The target is a bacterial Phage-Barnase-EndoU-ColicinE5/D-RelE like nuclease 2 domain-containing protein.

Its sequence: MDTVISVDGVPIRLTEERWFHIVENLDDMAGHYDDVLETVADPDLVLPGYRGSLIAVRNYGRKRYLFAIYRQVSCDDGFVITAYFDSKINRKRAIWKKT

Our starting antibody Fv: VH: QVQLQESGPGLVKPSETLSLTCTVSGGSISNSNYYWGWIRQPPGKGLEWIGSINYRGLTDYNPSLKSRVTISVDTSKNQFSLKMNSMTAADTAVYYCARSPEYTESSSSAGGGGAFDYWGQGTLVTVSS VL: QSALTQPPSVSGAPGQRVAISCTGSSAQIGKGTEVHWYQQLPRTAPKLLIYGNSNRPSGVPDRFSGSQSGTSASLVITGLQPEDEADYFCQSFDIILQAGVFGTGTKVTVL

Co-folded model of the target and the binder:
């Protein structure tokens, strides 16, 4: 289990159970464990998600964007829910952008 | 034991606004572990999620309905409400309110996040001229 | 748009096994979303039957089981009883649309 700090300064855990679930269901996520952590820690932008979850988005080239969905439980704790690659992004919805 | 009860008019004219209220008893809507949702079911058809709200007023809406739907909460009355503008015959349905547990971090404790664990009995809303 | 696909009906005799499929896009099933199942008896509200792919709430008999693989989920009823005659709906969350999504529903008939 590894922890990174979100753009809000909150520690976000990527648990072994959550990572195993992601790679079991999404073959193209295997080998990208560190990319998920990097995306949460240093995104290009953050989108609002369902029920106040947050979606960190980072460009990995060739129109492959990594989406890491996480929840901040408190100012001191949060966790990654899931992650996936997609080619489409709605930048208009961003609540945070890297300058 | 938590119970939910829908109330509001059973008949709405086309182009008018539907207003429904869900009263929660046997539990508190101020509980931070839950969201409170609206789901509808046209006669003989499937279920459609409308949206949800928590005690702080944080809302999520079905994108296809978002432009004409407002969900609100009144914690002092232990109630939450649905307002839907510009009703048409296609909006005729049974409308349910329901409780939804918050997501948890552990699959072993799977808290039922995103599911709807308690439902009201439903109220039929007919849109007719 | 994009309801999860279920067969319109399945049937079985008392004591037999029936299975109900639920299929969707990878955004609906597979991208880290779990599948929930509801039983709807005639003229009643849906009742949560299975959550988190395979977990039974208290009071749900162990003859009901759920599973998920790939972009599909399955509800299995073993030892079919007359009271199991109902509509069954799956539900997940579409992670791209950020919206709850229900299946088209399956009527189970007990012969």
């Amino acid at each position: 289990m590894d922890t990174v700090i979100s753009v809000d300064g909150v520690p976000i855990r990527l648990t072994e159970e959550r990572w195993f679930h992601i790679v079991e269901n999404l073959d193209d996520m295997a080998g990208h464990y560190d990319d998920v952590l990097e995306t949460v820690a240093d995104p290009d932008l953050v989108l609002p998600g369902y029920r106040g979850s947050l979606i960190a988005v980072r460009n990995y080239g060739r129109k492959r964007y990594l989406f890491a969905i996480y929840r901040q439980v408190s100012c001191d704790d949060g966790f990654v829910i899931t992650a996936y690659f997609d080619s489409k992004i709605n930048r208009k919805r961003a609540i945070w952008k890297k300058t | 034991q938590v119970q939910l009860q829908e109330s509001g008019p059973g008949l709405v004219k086309p182009s008018e606004t539907l207003s429904l209220t869900c009263t929660v008893s046997g539990g508190s809507i101020s509980n931070s572990n839950y969201y409170w949702g609206w789901i509808r079911q046209p006669p003989g058809k499937g279920l459609e999620w409308i949206g949800s709200i928590n005690y702080r007023g944080l809302t999520d809406y079905n994108p296809s309905l978002k432009s004409r739907v407002t969900i609100s909460v009144d914690t002092s009355k232990n109630q939450f409400s649905l307002k839907m503008n510009s009703m048409t015959a296609a909006d005729t349905a049974v409308y349910y309110c329901a409780r939804s547990p918050e997501y948890t971090e552990s699959s072993s404790s799977a808290g039922g996040g995103g599911a709807f664990d308690y439902w009201g009995q439903g109220t039929l809303v007919t849109v007719s001229s | 748009q994009s309801a999860l696909t279920q067969p319109p009906s399945v049937s079985g005799a008392p004591g037999q096994r029936v299975a109900i499929s639920c299929t969707g896009s990878s955004a609906q099933i597979g991208k880290g979303t779990e599948v929930h199942w509801y039983q709807q008896l005639p003229r009643t509200a849906p009742k949560l039957l299975i959550y988190g792919n395979s977990n039974r709430p208290s009071g749900v008999p162990d003859r009901f089981s759920g599973s998920q693989s790939g972009t599909s989920a399955s509800l299995v009823i073993t030892g079919l009883q007359p009271e199991d005659e109902a509509d069954y709906f799956c539900q997940s969350f579409d992670i791209i649309l950020q919206a709850g999504v229900f299946g088209t529903g399956t009527k189970v008939t007990v012969l």

Every structure and effect here comes from a computed prediction of the interface, with no experiment to confirm it.

## Variant 1: heavy-chain 60, light-chain 95

Numbering sequentially along each chain, we begin with phenylalanine in place of heavy-chain Asp60 and asparagine in place of light-chain Ile95. The aspartate rests against target Tyr50 and Arg51, hydrogen-bonding to the arginine's backbone. The isoleucine touches target Ile69 and Tyr84.

Predicted affinity decreases, so the starting design remains our best so far, the incumbent. The variant cannot be placed reliably on the target. We can only infer a cause: phenylalanine cannot make that hydrogen bond, and asparagine offers less hydrophobic surface.

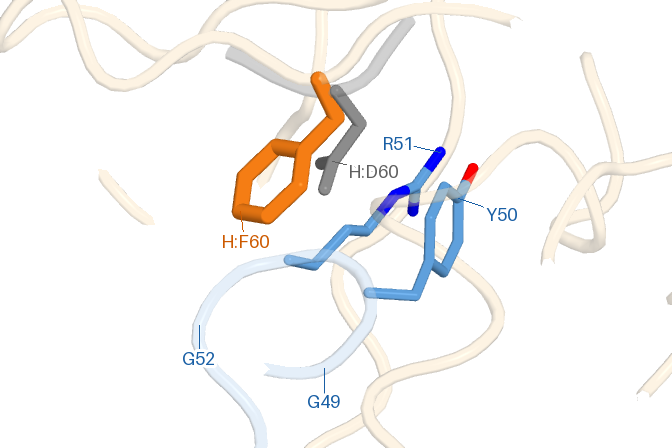
Phenylalanine in place of heavy-chain Asp60, overlaid on the earlier pose, with the old side chain gray, the new one orange and target Gly49 through Gly52 blue. Throughout, dashed lines are the polar contacts of just the one model drawn; the description keeps to bonds found in a majority of the models.

## Variant 2: light-chain 93 and 96

Now take methionine in place of light-chain Phe93, which lies against target Tyr50, and lysine in place of light-chain Ile96, which only grazes target Tyr84 and Asp86.

The pair is computed to be favorable and joins the incumbent. Methionine keeps the Tyr50 contact, while lysine lies along Tyr84 and forms a salt bridge with Asp86. That charge pair plausibly explains the gain, even as light-chain Glu34 loses its bridge to target Arg18.

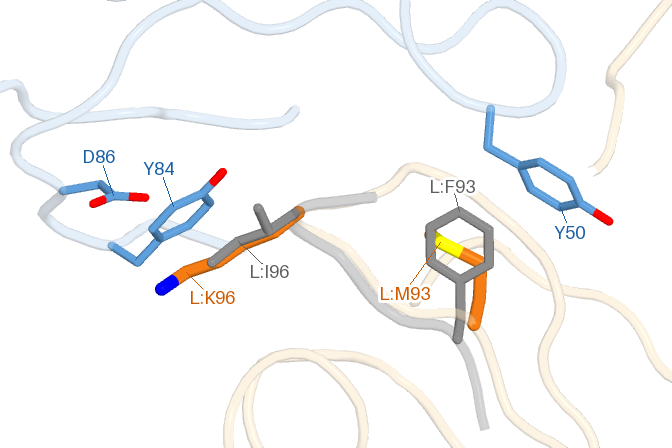
Methionine and lysine in place of light-chain Phe93 and Ile96, with target Tyr50, Tyr84 and Asp86.

## Variant 3: heavy-chain 103, light-chain 31

Next comes glutamate in place of heavy-chain Tyr103, currently without a stable contact, and leucine in place of light-chain Lys31. The lysine touches target Leu26 and Tyr84, and its backbone hydrogen-bonds to target Thr82.

Predicted affinity increases, and both mutations carry forward. Glutamate forms a salt bridge with target Arg51, and leucine retains only the Leu26 contact. Matching charge to one partner and hydrophobicity to the other may outweigh the losses, which include the bridge from heavy-chain Glu102 to target Arg71.

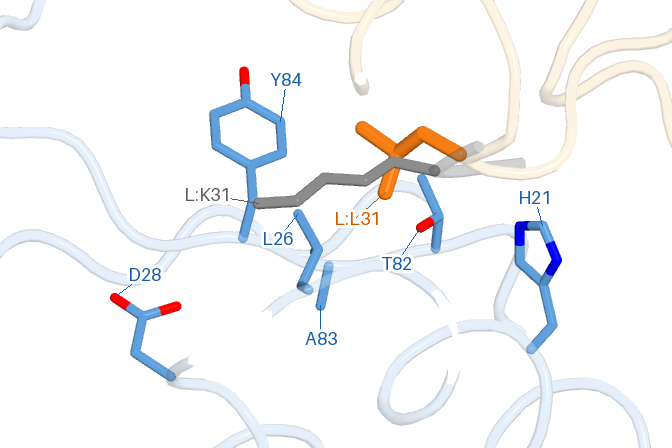
Leucine in place of light-chain Lys31, near target Leu26, Thr82 and Tyr84.

## Variant 4: heavy-chain 112 and 113

Consider serine in place of heavy-chain Gly112 and leucine in place of heavy-chain Gly113. In CDR-H3, the first glycine hydrogen-bonds through its backbone to target Tyr50, and the second brushes that tyrosine.

Predicted affinity is essentially unchanged, and the incumbent stays. Leucine settles against Tyr50, but serine holds no lasting contact, so gain and loss may cancel.

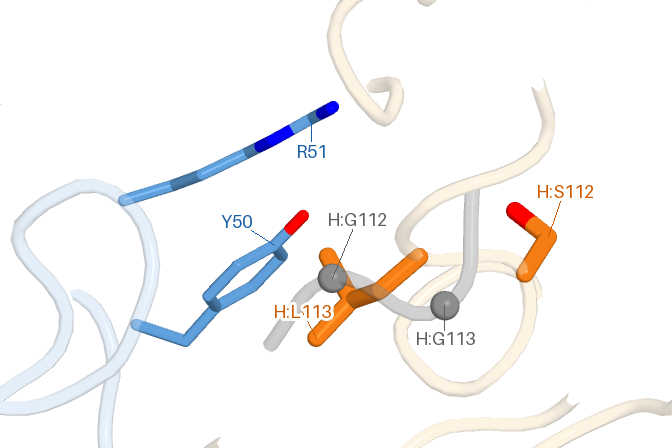
Serine and leucine in place of heavy-chain Gly112 and Gly113, beside target Tyr50 and Arg51.

## Variant 5: heavy-chain 100 and 103

Here we have arginine in place of heavy-chain Ser100 and proline in place of heavy-chain Glu103. Both old residues engage target Arg51, by a hydrogen bond and a salt bridge respectively.

This variant is much less likely to bind, by the model, and is dropped. No dependable complex emerges. Adding positive charge near Arg51 while removing an acid probably hurts, and proline may distort the loop.

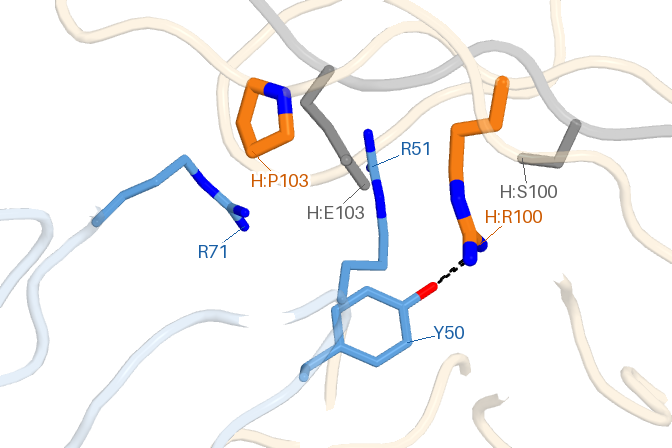
Arginine and proline in place of heavy-chain Ser100 and Glu103, with target Tyr50, Arg51 and Arg71.

## Variant 6: heavy-chain 60 and 114

This time it is isoleucine in place of heavy-chain Asp60 and tryptophan in place of heavy-chain Gly114. The aspartate still holds the backbone of target Arg51, a residue the glycine hardly reaches.

Predicted affinity decreases sharply, leaving the incumbent in place. The binding geometry is uncertain, but isoleucine cannot supply the hydrogen bond, and tryptophan may crowd the site.

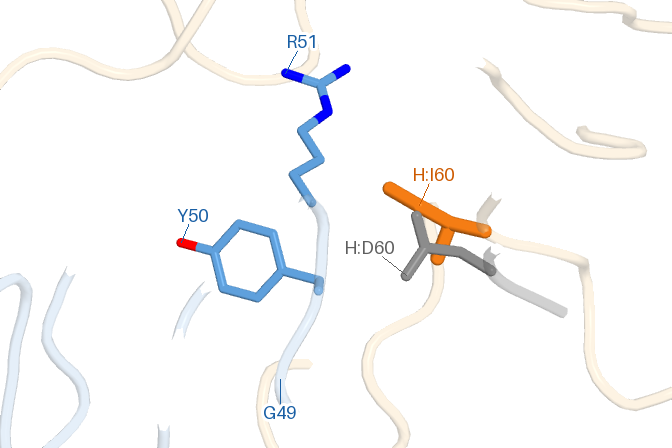
Isoleucine in place of heavy-chain Asp60, with target Gly49, Tyr50 and Arg51.

## Variant 7: light-chain 93 and 100

In CDR-L3, phenylalanine in place of light-chain Met93 restores the original residue against target Tyr50. With it comes methionine in place of light-chain Gly100, which has no consistent partner.

The result is more likely to bind, by the model, and becomes the incumbent. Both new side chains touch Tyr50, suggesting that its ring benefits from a fuller hydrophobic enclosure.

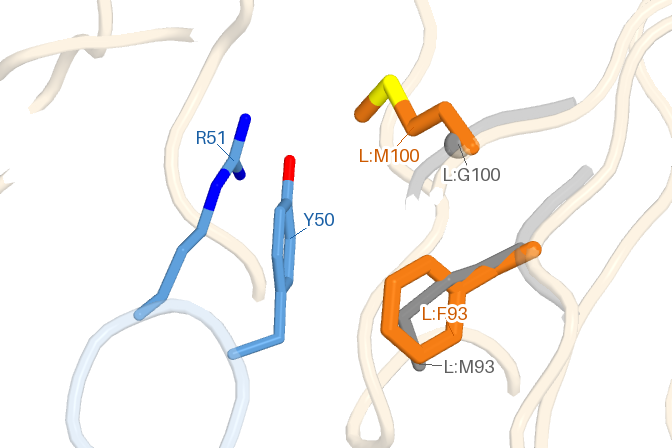
Phenylalanine and methionine in place of light-chain Met93 and Gly100, near target Tyr50 and Arg51.

## Variant 8: heavy-chain 58, light-chain 93

What about isoleucine in place of heavy-chain Leu58, and tyrosine in place of light-chain Phe93? The leucine leans on target Arg51, the phenylalanine on target Tyr50.

The combination is computed to be strongly unfavorable, and neither is kept. Isoleucine leaves Arg51 and merely skims target Gly52. Tyrosine still meets Tyr50, but light-chain Gln98 trades its hydrogen bond to that residue's backbone for others. Apparently even conservative mutations can unsettle the fit around this target loop.

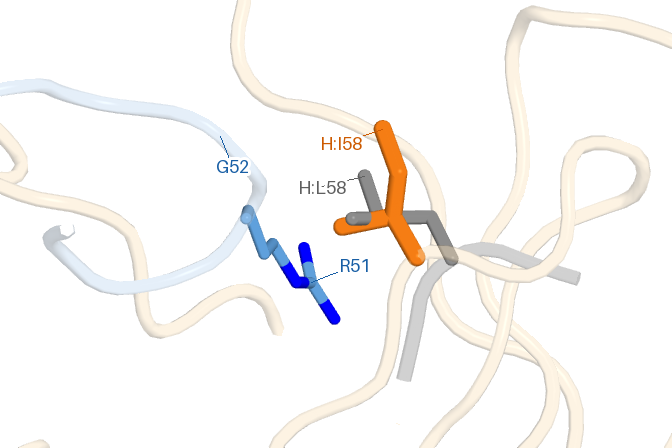
Isoleucine in place of heavy-chain Leu58, beside target Arg51 and Gly52.

## Variant 9: heavy-chain 101 and 103

We turn to alanine in place of heavy-chain Pro101 and arginine in place of heavy-chain Glu103. The proline's backbone hydrogen-bonds to target Arg51, and the glutamate pairs with its charge.

Predicted affinity decreases, so the incumbent stands. Both replacements scarcely reach Arg51, and heavy-chain Glu105 loses its salt bridge to target Arg13. Charge repulsion and a looser CDR-H3 are both plausible causes.

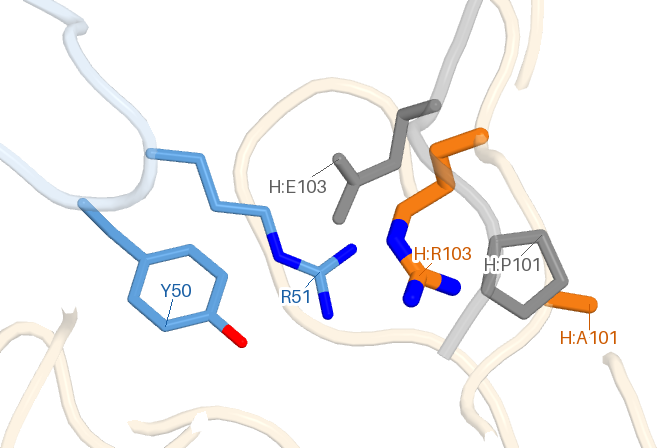
Alanine and arginine in place of heavy-chain Pro101 and Glu103, with target Tyr50 and Arg51.

## Variant 10: heavy-chain 58, light-chain 32

Now we have tyrosine in place of heavy-chain Leu58, which contacts target Arg51, and serine in place of light-chain Gly32, whose backbone hydrogen-bonds to target His21.

These are computed to be unfavorable and are set aside. Tyrosine hydrogen-bonds to the target backbone at Gly49 and Gly52, and serine to target Arg18 and the backbone of Ile81. The contacts look richer, so they do not explain the decline.

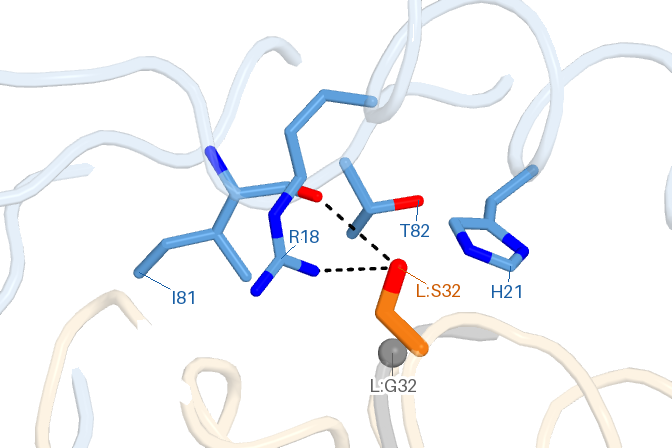
Serine in place of light-chain Gly32, among target Arg18, His21, Ile81 and Thr82.

## Variant 11: heavy-chain 60 and 112

Take glutamate in place of heavy-chain Asp60, with serine in place of heavy-chain Gly112. The aspartate touches target Tyr50 and bonds to the Arg51 backbone, while the glycine now just grazes Tyr50.

Predicted affinity decreases steeply, with no trustworthy pose, and we keep the incumbent. The same serine appeared in the neutral variant 4, so suspicion falls on glutamate. It preserves the charge but may be one carbon too long.

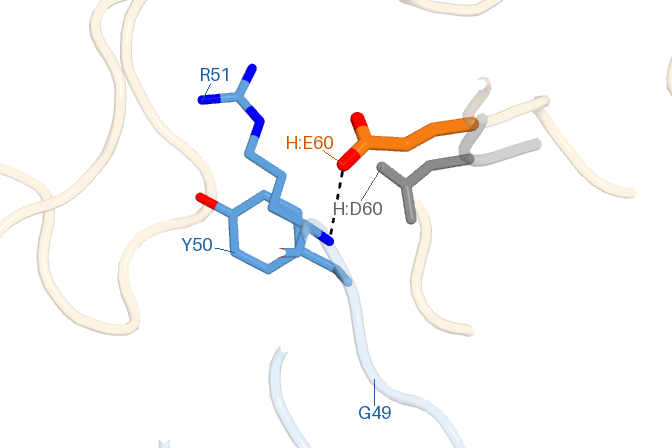
Glutamate in place of heavy-chain Asp60, facing target Gly49, Tyr50 and Arg51.

## Variant 12: heavy-chain 35 and 60

Next is glutamate in place of heavy-chain Tyr35, which rests on target Arg51, and methionine in place of heavy-chain Asp60, the partner of that arginine's backbone.

By the model, this variant is far less likely to bind, and it goes no further. Glutamate gains a salt bridge to Arg51 and a hydrogen bond to target Tyr50. Methionine touches Tyr50 but lacks the backbone bond, and heavy-chain Ser100 loses its own bond to Arg51. The added charge pairing seemingly cannot compensate.

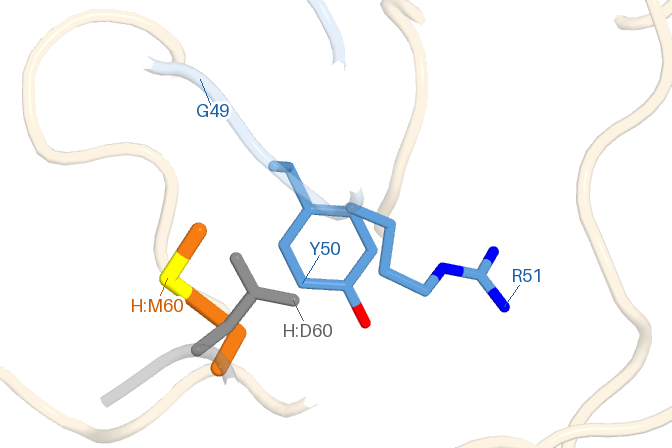
Methionine in place of heavy-chain Asp60, near target Gly49, Tyr50 and Arg51.

## Variant 13: heavy-chain 100, light-chain 31

Consider tyrosine in place of heavy-chain Ser100, which hydrogen-bonds to target Arg51, and threonine in place of light-chain Leu31, which sits against target Leu26.

The pair is computed to be highly unfavorable and is discarded. Tyrosine bonds to target Tyr50 instead, light-chain Met100 loses touch with that ring, and threonine finds no stable partner. Crowding at one site and lost hydrophobic contact at the other may both contribute.

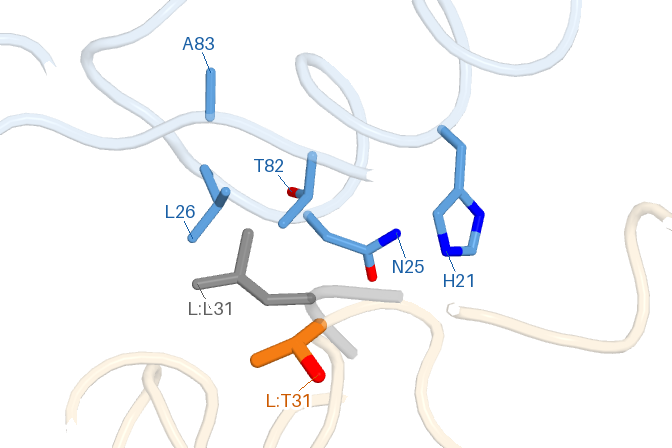
Threonine in place of light-chain Leu31, with target His21, Asn25 and Leu26.

## Variant 14: heavy-chain 35 and 114

Here is threonine in place of heavy-chain Tyr35, a neighbor of target Arg51, and asparagine in place of heavy-chain Gly114, which makes no persistent contact.

Predicted affinity increases, giving us a new incumbent. Threonine still touches Arg51, and asparagine remains unengaged. Arg51 exchanges its hydrogen bonds with heavy-chain Ser100 and Pro101 for salt bridges with heavy-chain Asp60 and Glu102. Perhaps the smaller residue at 35 lets it reach those acids.

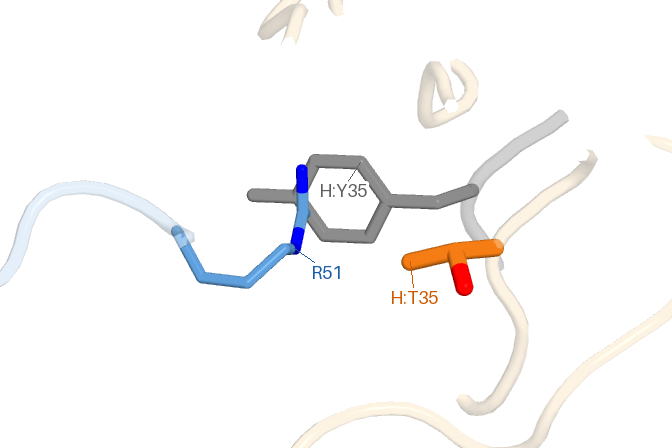
Threonine in place of heavy-chain Tyr35, beside target Arg51.

## Variant 15: heavy-chain 60 and 103, light-chain 31

Now take serine in place of heavy-chain Asp60, tryptophan in place of heavy-chain Glu103, and methionine in place of light-chain Leu31. Both acids touch target Tyr50 and Arg51, with the aspartate adding its backbone bond and a salt bridge. The leucine meets target Leu26.

The trio is computed to be favorable and is kept. Serine preserves the bond to the Arg51 backbone, suggesting that short, polar geometry matters more here than charge. Tryptophan lies against target Arg18, Phe79 and Ile81, methionine spans target Leu26 and Tyr84, and heavy-chain Glu102 regains its bridge to target Arg71. Broader packing probably helps, though we cannot credit any single mutation.

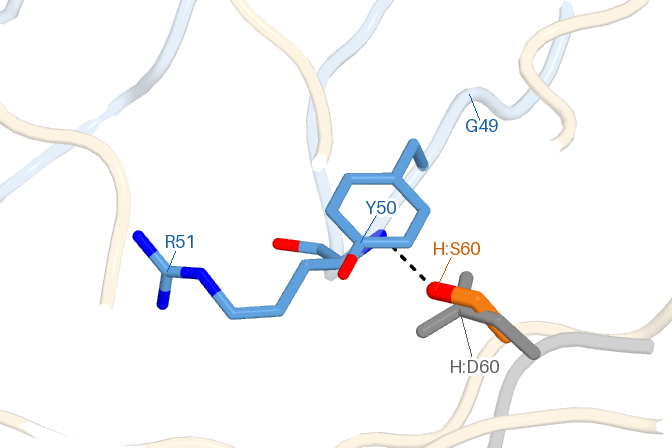
Serine in place of heavy-chain Asp60, with target Gly49, Tyr50 and Arg51.

## What the predictions favor

Variant 15 is the best design overall, with a confidently modelled interface and predicted affinity far above the start.

Its sequence: VH: QVQLQESGPGLVKPSETLSLTCTVSGGSISNSNYTWGWIRQPPGKGLEWIGSINYRGLTSYNPSLKSRVTISVDTSKNQFSLKMNSMTAADTAVYYCARSPEWTESSSSAGGGNAFDYWGQGTLVTVSS VL: QSALTQPPSVSGAPGQRVAISCTGSSAQIGMGTEVHWYQQLPRTAPKLLIYGNSNRPSGVPDRFSGSQSGTSASLVITGLQPEDEADYFCQSFDIKLQAMVFGTGTKVTVL

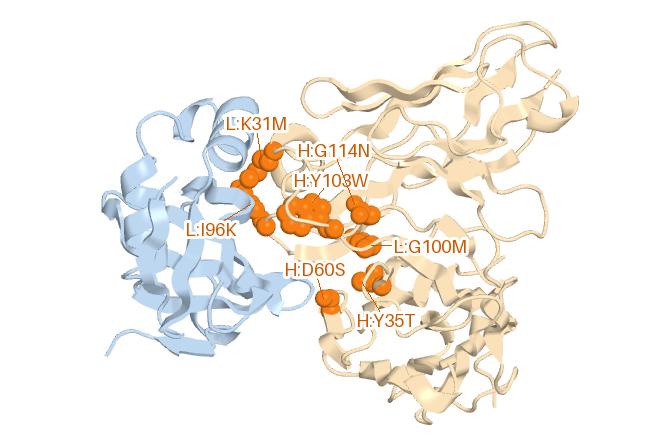
The whole final complex, with the target pale blue, the binder pale orange and side chains that differ from the start as orange spheres.

Because the mutations came in groups, our lessons are inferences. Above all, the predictions favor a close fit around target Tyr50 and Arg51. The tyrosine takes hydrophobic neighbors: heavy-chain Trp49 and light-chain Phe93 and Met100. The arginine takes leucine at heavy-chain 58 and a nearby acid such as heavy-chain Glu102. Their backbones take hydrogen bonds from light-chain Gln98 and a short polar residue, serine or aspartate, at heavy-chain 60.

Farther out, they favor tryptophan at heavy-chain 103 against target Phe79 and Ile81, leucine or methionine at light-chain 31 against target Leu26, and lysine at light-chain 96 opposite target Asp86.

They disfavor longer or hydrophobic residues at heavy-chain 60, bulk at heavy-chain 100, isoleucine or tyrosine at heavy-chain 58, and added positive charge beside target Arg51.